# Fitting a minibinder to CopM

How does a small helical protein cover a surface that is greasy in one place and charged in the next? Exposed leucines call for nonpolar partners, while nearby lysines and acids need water or an opposite charge. That is the problem at this site on our target, a bacterial metallochaperone of the CopM family.

Here is the target: MKKIFSLLALSLALSANDLMHDELNKSMHKMHKDMDYGIKQKDADLAFVAGMLPHHIGAVEMAQIELKYGKDEELKKLAKQIIKAQEAEIKFMQAYLDKKGFKYPKDEPKKHDPKHDPKHDPKHEHKHEPKHEPKHESKHDPKHKVEE

And here is the starting minibinder: DAERERARRVLELFEEGLDRIEARADRLGPLFRRLYRAFVRRARRAGSVREVMAAYGELRGAFAIETIDDDDDETRDVDAGLDEVVDRVEAAQ

Structure prediction before any mutation:
């Protein structure tokens, strides 16, 4: 019993920090990649929206990661405000790009296959987490007792 | 197999803390039960402690989003309790 607990303590302490950093790194990698592509458009309006949209999405993702792993009450409150404030702007910018037929390049699963370990792919593993989107269904019921 | 056993031990520690929060929840009881059930379902399939911790992060994130407009004492108490569960699980090891 004690031996199992000793190994568990070490594993637990490292896992929480690793999760937060992995999620941040993946989010930042995708944001930077999309911003780099978007700001190279020759039309100033298109470059603005194509650069600003991934910046907004990255900010929302970072705030969501704070809500998953953060402990500071004031920062969690700020994270909620960031998410709420940027929702309409993201929607507007996405619609604008859709109307212009603009698309970011897709991550190709192969370009990093041999080199990216499934767990340590900081620059293109943004789809690790189902991303905030589908989880809002709230069809998960908290079960008070573990019975199985 | 050892990894899976460690994951089950960690899940049990989380459940002890979550049961205490559930017992105190009032207005938020139905929401909390729904999210707790989803956490257990996800964590029970976990093959590692890391996957249990990821499932718990999803619970915390979902609670924060579902209560994003709430600023009452019960919401703060549940949120703080969720933070404390992590601390207790980490400290128990």
């Amino acid at each position: 019993m004690k031996k199992i607990f000793s190994l568990l303590a070490l594993s637990l302490a490292l896992s929480a920090n690793d999760l937060m950093h992995d999620e941040l790194n993946k989010s930042m990698h995708k944001m930077h990649k999309d911003m780099d592509y978007g700001i190279k458009q020759k039309d100033a309006d298109l470059a603005f929206v194509a650069g600003m949209l991934p910046h907004h999405i990255g900010a929302v993702e970072m705030a969501q990661i704070e809500l998953k792993y953060g402990k500071d009450e004031e920062l969690k409150k700020l994270a909620k405000q960031i998410i709420k404030a940027q929702e309409a702007e993201i929607k507007f910018m996405q619609a604008y790009l859709d109307k212009k037929g603009f698309k970011y390049p897709k991550d190709e699963p192969k370009k990093h296959d041999p080199k990216h370990d499934p767990k340590h792919d900081p620059k293109h593993e943004h789809k690790h987490e189902p991303k905030h989107e589908p989880k809002h269904e709230s069809k998960h019921d908290p079960k008070h007792k573990v019975e199985e | 197999d050892a990894e899976r056993e460690r994951a089950r031990r960690v899940l049990e520690l989380f459940e002890e803390g979550l049961d205490r929060i559930e017992a105190r929840a009032d207005r938020l009881g139905p929401l909390f039960r729904r999210l707790y059930r989803a956490f257990v379902r996800r964590a029970r399939r976990a093959g590692s402690v890391r996957e249990v911790m990821a499932a718990y992060g999803e619970l915390r994130g979902a609670f924060a989003i579902e209560t994003i407009d709430d600023d009452d004492d019960e919401t703060r108490d549940v949120d703080a309790g969720l933070d404390e569960v992590v601390d207790r699980v980490e400290a128990a090891q």

The structures and binding effects we discuss may be plausible, but all are computed rather than measured.

At the start, the binder's third helix runs past target Leu12, Leu19 and the stretch from Leu67 to Gly70. Its first helix meets target Leu8 and Leu12, and acids on its fourth pair with target lysines. Each variant edits the binder, starting from the best design so far, and is compared with that design.

## Arginine 33 to phenylalanine

Changing arginine 33 to phenylalanine leaves predicted binding about the same. Neither side chain, on the second helix, keeps hold of the target. The pose shifts and binder Val10 loses its contact with target Leu12, at no apparent net cost. We keep the starting design.

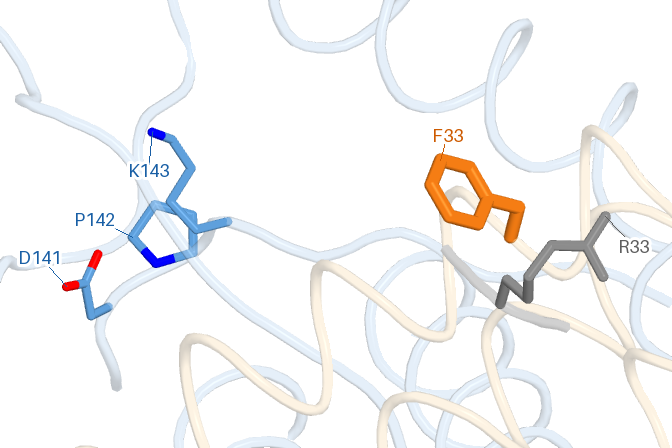
Arginine 33 to phenylalanine, with the old side chain gray, the new one orange, and target Asp141, Pro142 and Lys143 blue. Each close-up shows one of several predicted models, with close polar atoms joined by dashes; only those that persist from model to model count as bonds in the text.

## Arginine 50 to alanine and alanine 64 to aspartate

Together, arginine 50 to alanine and alanine 64 to aspartate are predicted to weaken binding greatly. On the third helix, Arg50 lies against target Leu19 and forms a salt bridge with Asp22, while binder Ala64 rests on target Leu67. The variant cannot be placed reliably. Lost arginine contacts or a charge beside leucine could be responsible, and we keep neither edit.

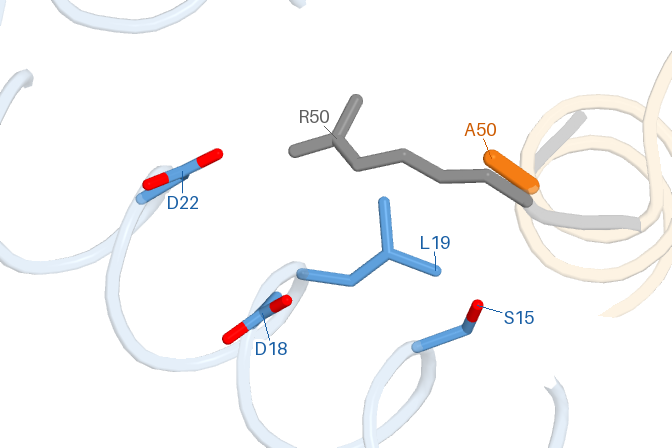
Arginine 50 to alanine, overlaid on the earlier pose, with target Ser15, Asp18, Leu19 and Asp22.

## Proline 30 to glutamine and arginine 60 to isoleucine

With proline 30 to glutamine and arginine 60 to isoleucine, the modelled interaction gets much weaker. Pro30, on the second helix, has no lasting target contact. Arg60, on the third, lies against target Lys68 and Tyr69 and hydrogen-bonds to the backbone of Lys68 and Gly70. An isoleucine side chain cannot make those bonds, so it is the likelier culprit, though the edits are paired and no dependable pose emerges. Both are dropped.

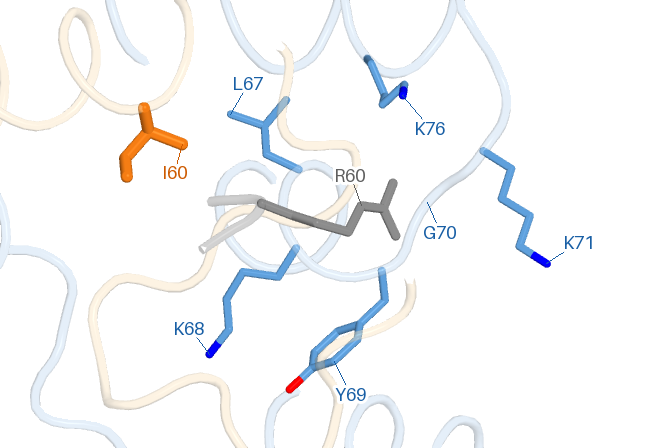
Arginine 60 to isoleucine, overlaid on the earlier pose, with target Leu67 through Lys71 and Lys76.

## Tyrosine 36 to lysine and valine 49 to alanine

Combining tyrosine 36 to lysine with valine 49 to alanine makes little difference to predicted binding. Position 36, on the second helix, has no regular target partner in either form. On the third helix, Ala49 only grazes target Leu12, where valine sits snugly, and binder Val89 loses that leucine too. These losses do not explain the even outcome. Neither edit is carried forward from this variant.

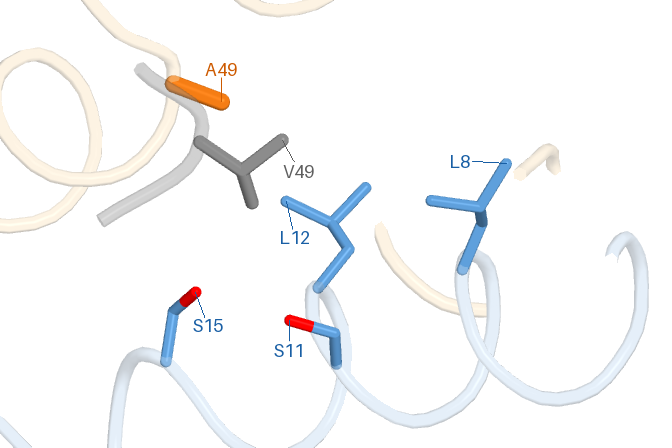
Valine 49 to alanine, with target Leu8, Ser11, Leu12 and Ser15.

## Arginine 33 to isoleucine

The variant changing arginine 33 to isoleucine is predicted to bind more weakly. Its placement is uncertain, and Arg33 has no persistent target contact to lose, so contacts do not tell us why isoleucine fares worse than phenylalanine. Arginine stays.

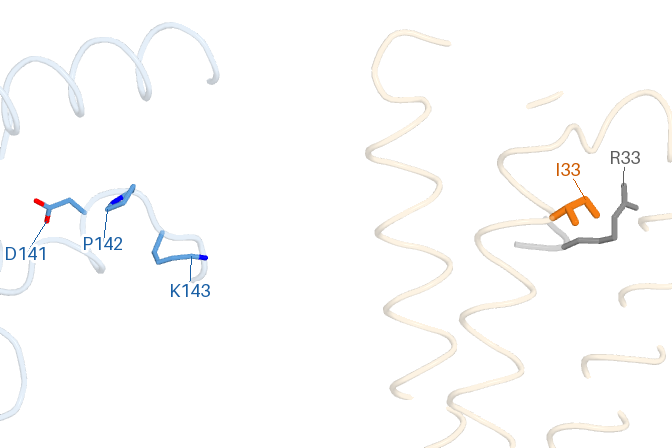
Arginine 33 to isoleucine, with target Asp141, Pro142 and Lys143.

## Arginine 44 to glutamate and glycine 57 to alanine

With arginine 44 to glutamate and glycine 57 to alanine, the modelled interaction gets stronger. Position 44, on the second helix, does not consistently engage the target before or after. On the third helix, Gly57 hardly reaches target Lys68 and Tyr69, whereas alanine settles against both. The pose shifts, bringing binder Glu58 near the like charge of target Glu23.

The added methyl plausibly fills a gap, and alanine generally suits a helix better than glycine, but we cannot separate the two edits. Both enter the best design so far.

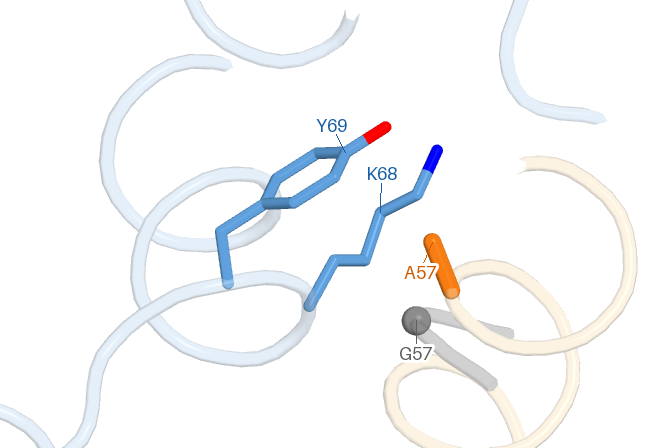
Glycine 57 to alanine, with target Lys68 and Tyr69.

## Glutamate 90 to lysine

Switching glutamate 90 to lysine is predicted to weaken binding. Glu90, on the fourth helix, just brushes target Ala9, Leu12 and Ala16, while lysine lies against Leu12. That added packing does not account for the loss; perhaps a positive charge is unwelcome at this lysine-rich site. We retain glutamate.

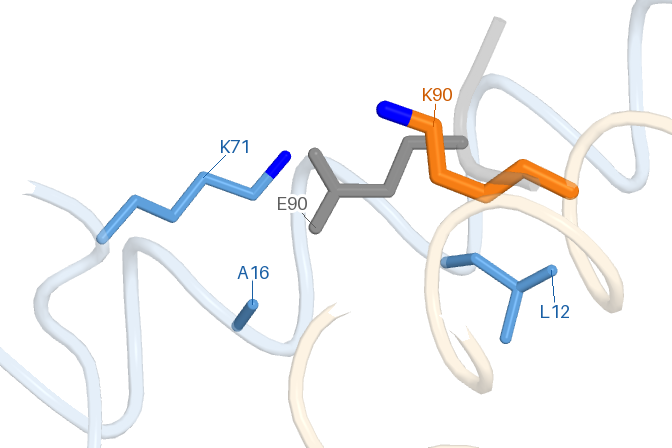
Glutamate 90 to lysine, with target Leu12, Ala16 and Lys71.

## Glutamate 58 to phenylalanine

When we change glutamate 58 to phenylalanine, the modelled interaction gets weaker. From the third helix, Glu58 forms a salt bridge with target Lys68 despite sitting near target Glu23. Phenylalanine removes the repulsion, but gives up the bridge and scarcely meets the lysine. The bridge seems to matter more, and the edit is dropped.

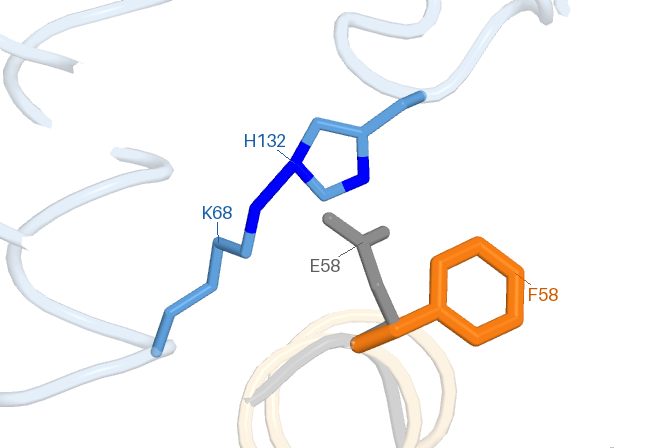
Glutamate 58 to phenylalanine, with the old binder overlaid on the new pose, and target Lys68 and His132.

## Glutamate 58 to arginine

Taking glutamate 58 to arginine is predicted to weaken binding as well. Arginine could in principle pair with target Glu23, but no such bridge appears. It only skims target Lys68, and binder Arg60 loses its packing against target Tyr69. Both replacements suggest that this position needs its negative charge, so Glu58 remains.

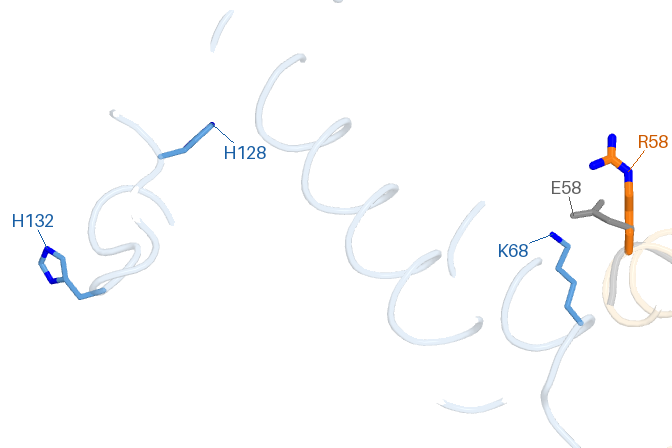
Glutamate 58 to arginine, with target Lys68, His128 and His132.

## Arginine 50 to methionine

With arginine 50 to methionine, the modelled interaction is essentially unchanged. Methionine gives up the salt bridge to target Asp22, keeps the contact with Leu19 and adds Ser15. Packing by a long side chain can apparently stand in for the charge pair. With no clear gain, we keep arginine.

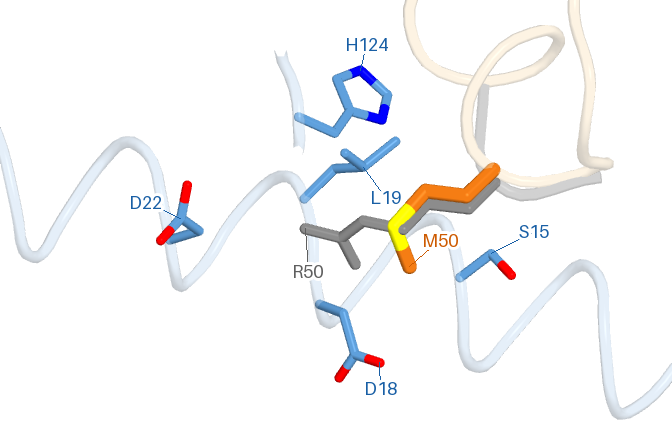
Arginine 50 to methionine, with target Ser15, Asp18, Leu19, Asp22 and His124.

## Isoleucine 65 to serine

Changing isoleucine 65 to serine leaves predicted binding roughly where it is. This third-helix isoleucine makes only glancing contact with target Gln64, Leu67 and Ile83, so little seems lost when serine fails to engage them. The edit is not adopted.

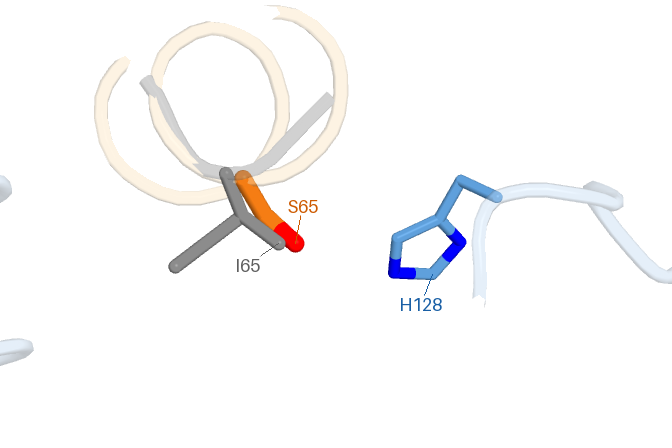
Isoleucine 65 to serine, with the old binder overlaid on the new pose, and target His128.

## Glycine 61 to aspartate

The variant changing glycine 61 to aspartate is predicted to bind far more weakly. Gly61, on the third helix, lightly touches target Leu67 and Lys68, and with aspartate there is no trustworthy pose to inspect. The helix may pass too close to the target to fit a charged side chain, even beside a lysine. Glycine stays.

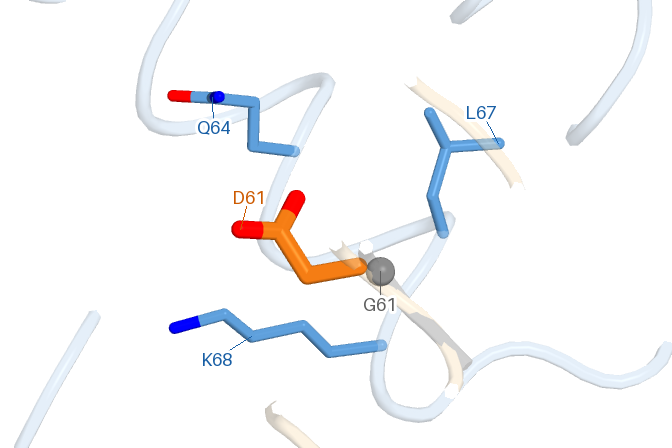
Glycine 61 to aspartate, with target Gln64, Leu67 and Lys68.

## Methionine 53 to leucine

Switching methionine 53 to leucine is predicted to strengthen binding. From the third helix, methionine rests on target Leu12; leucine holds that contact and also meets Ser15 and Ala16. Both side chains are nonpolar and similar in size, so the branched shape probably fits this patch better. Leu53 joins the best design so far.

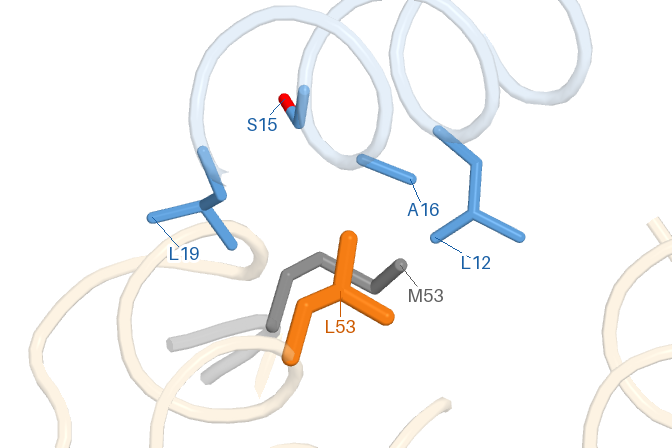
Methionine 53 to leucine, with target Leu12, Ser15, Ala16 and Leu19.

## Valine 49 to alanine

When we change valine 49 to alanine on its own, the modelled interaction gets stronger. Valine's contact with target Leu12 goes, and alanine only grazes target Leu14. The pose shifts, however: binder Leu53 trades target Leu12 for Leu19, and binder Glu90 gains a hydrogen bond to the backbone of target Ala16.

The smaller side chain may let the partners settle differently. Its earlier, neutral showing comes with Lys36 and without Glu44, Leu53 or Ala57, so the benefit probably depends on the rest of the binder. We carry Ala49 forward.

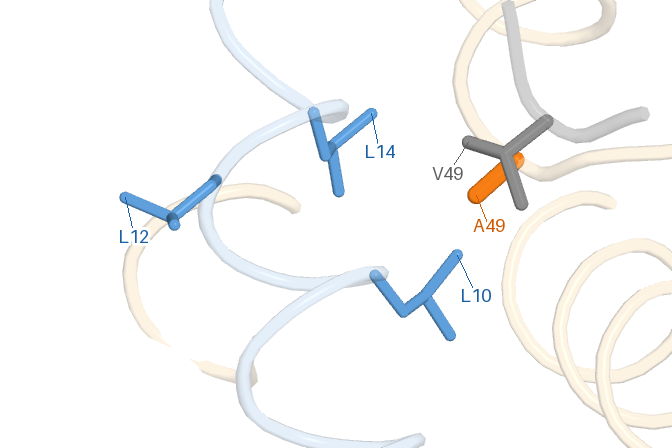
Valine 49 to alanine, with target Leu10, Leu12 and Leu14.

## Alanine 54 to glutamate

Changing alanine 54 to glutamate is predicted to weaken binding sharply. In the best design so far, this third-helix alanine is just within reach of target Leu19. Glutamate presses against that leucine, and the pose shifts. Crowding a carboxylate onto a nonpolar surface likely costs more than the contact returns, and the edit is dropped.

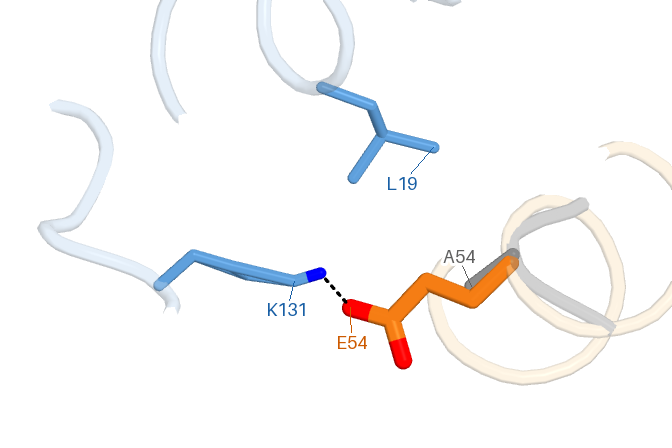
Alanine 54 to glutamate, with the old binder overlaid on the new pose, and target Leu19 and Lys131.

## What this target wants from a binder

The best design overall carries arginine 44 to glutamate, valine 49 to alanine, methionine 53 to leucine and glycine 57 to alanine. It is predicted to bind far more tightly than the start, with a confidently modelled interface.

Here is its sequence: DAERERARRVLELFEEGLDRIEARADRLGPLFRRLYRAFVRRAERAGSAREVLAAYAELRGAFAIETIDDDDDETRDVDAGLDEVVDRVEAAQ

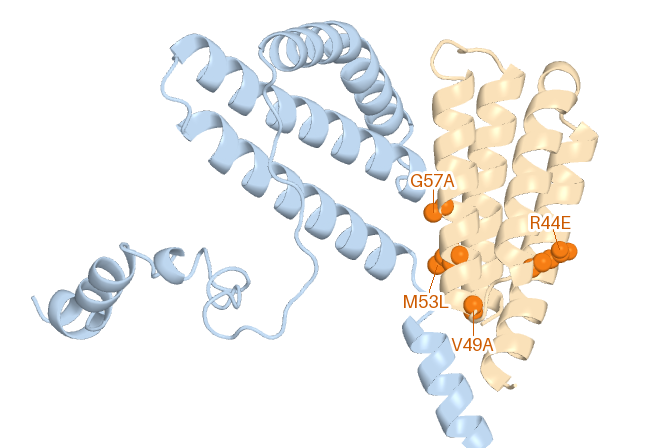
The whole final complex, with the target pale blue, the binder pale orange, and side chains that differ from the start as orange spheres.

The predictions favor an interface built on the binder's third helix. It offers leucine at 53 to target Leu14, Ser15, Ala16 and Leu19, and a long side chain at 50, arginine or methionine, to Leu19. Small residues surround these: glycine at 61, and alanine at 54 and, in this setting, 49. Alanine at 57 and 64 and the backbone-binding Arg60 also appear favored, though that evidence comes from paired edits.

Around this core, the predictions favor acids facing the target's lysines, most clearly binder Glu58 opposite target Lys68. Binder Asp69 pairs with target Lys84, Asp79 and Asp83 with Lys76, and Asp87 with Lys71, while binder Ile68 rests against target Lys80, Ile83 and Lys84, although no edit tests these positions. Binder Glu90 adds its bond to the target backbone.

What the predictions discourage is removing the acid at binder position 58, reversing the charge at 90, placing isoleucine at 33, or putting a carboxylate at 54 or 61, where small residues face the target's leucines.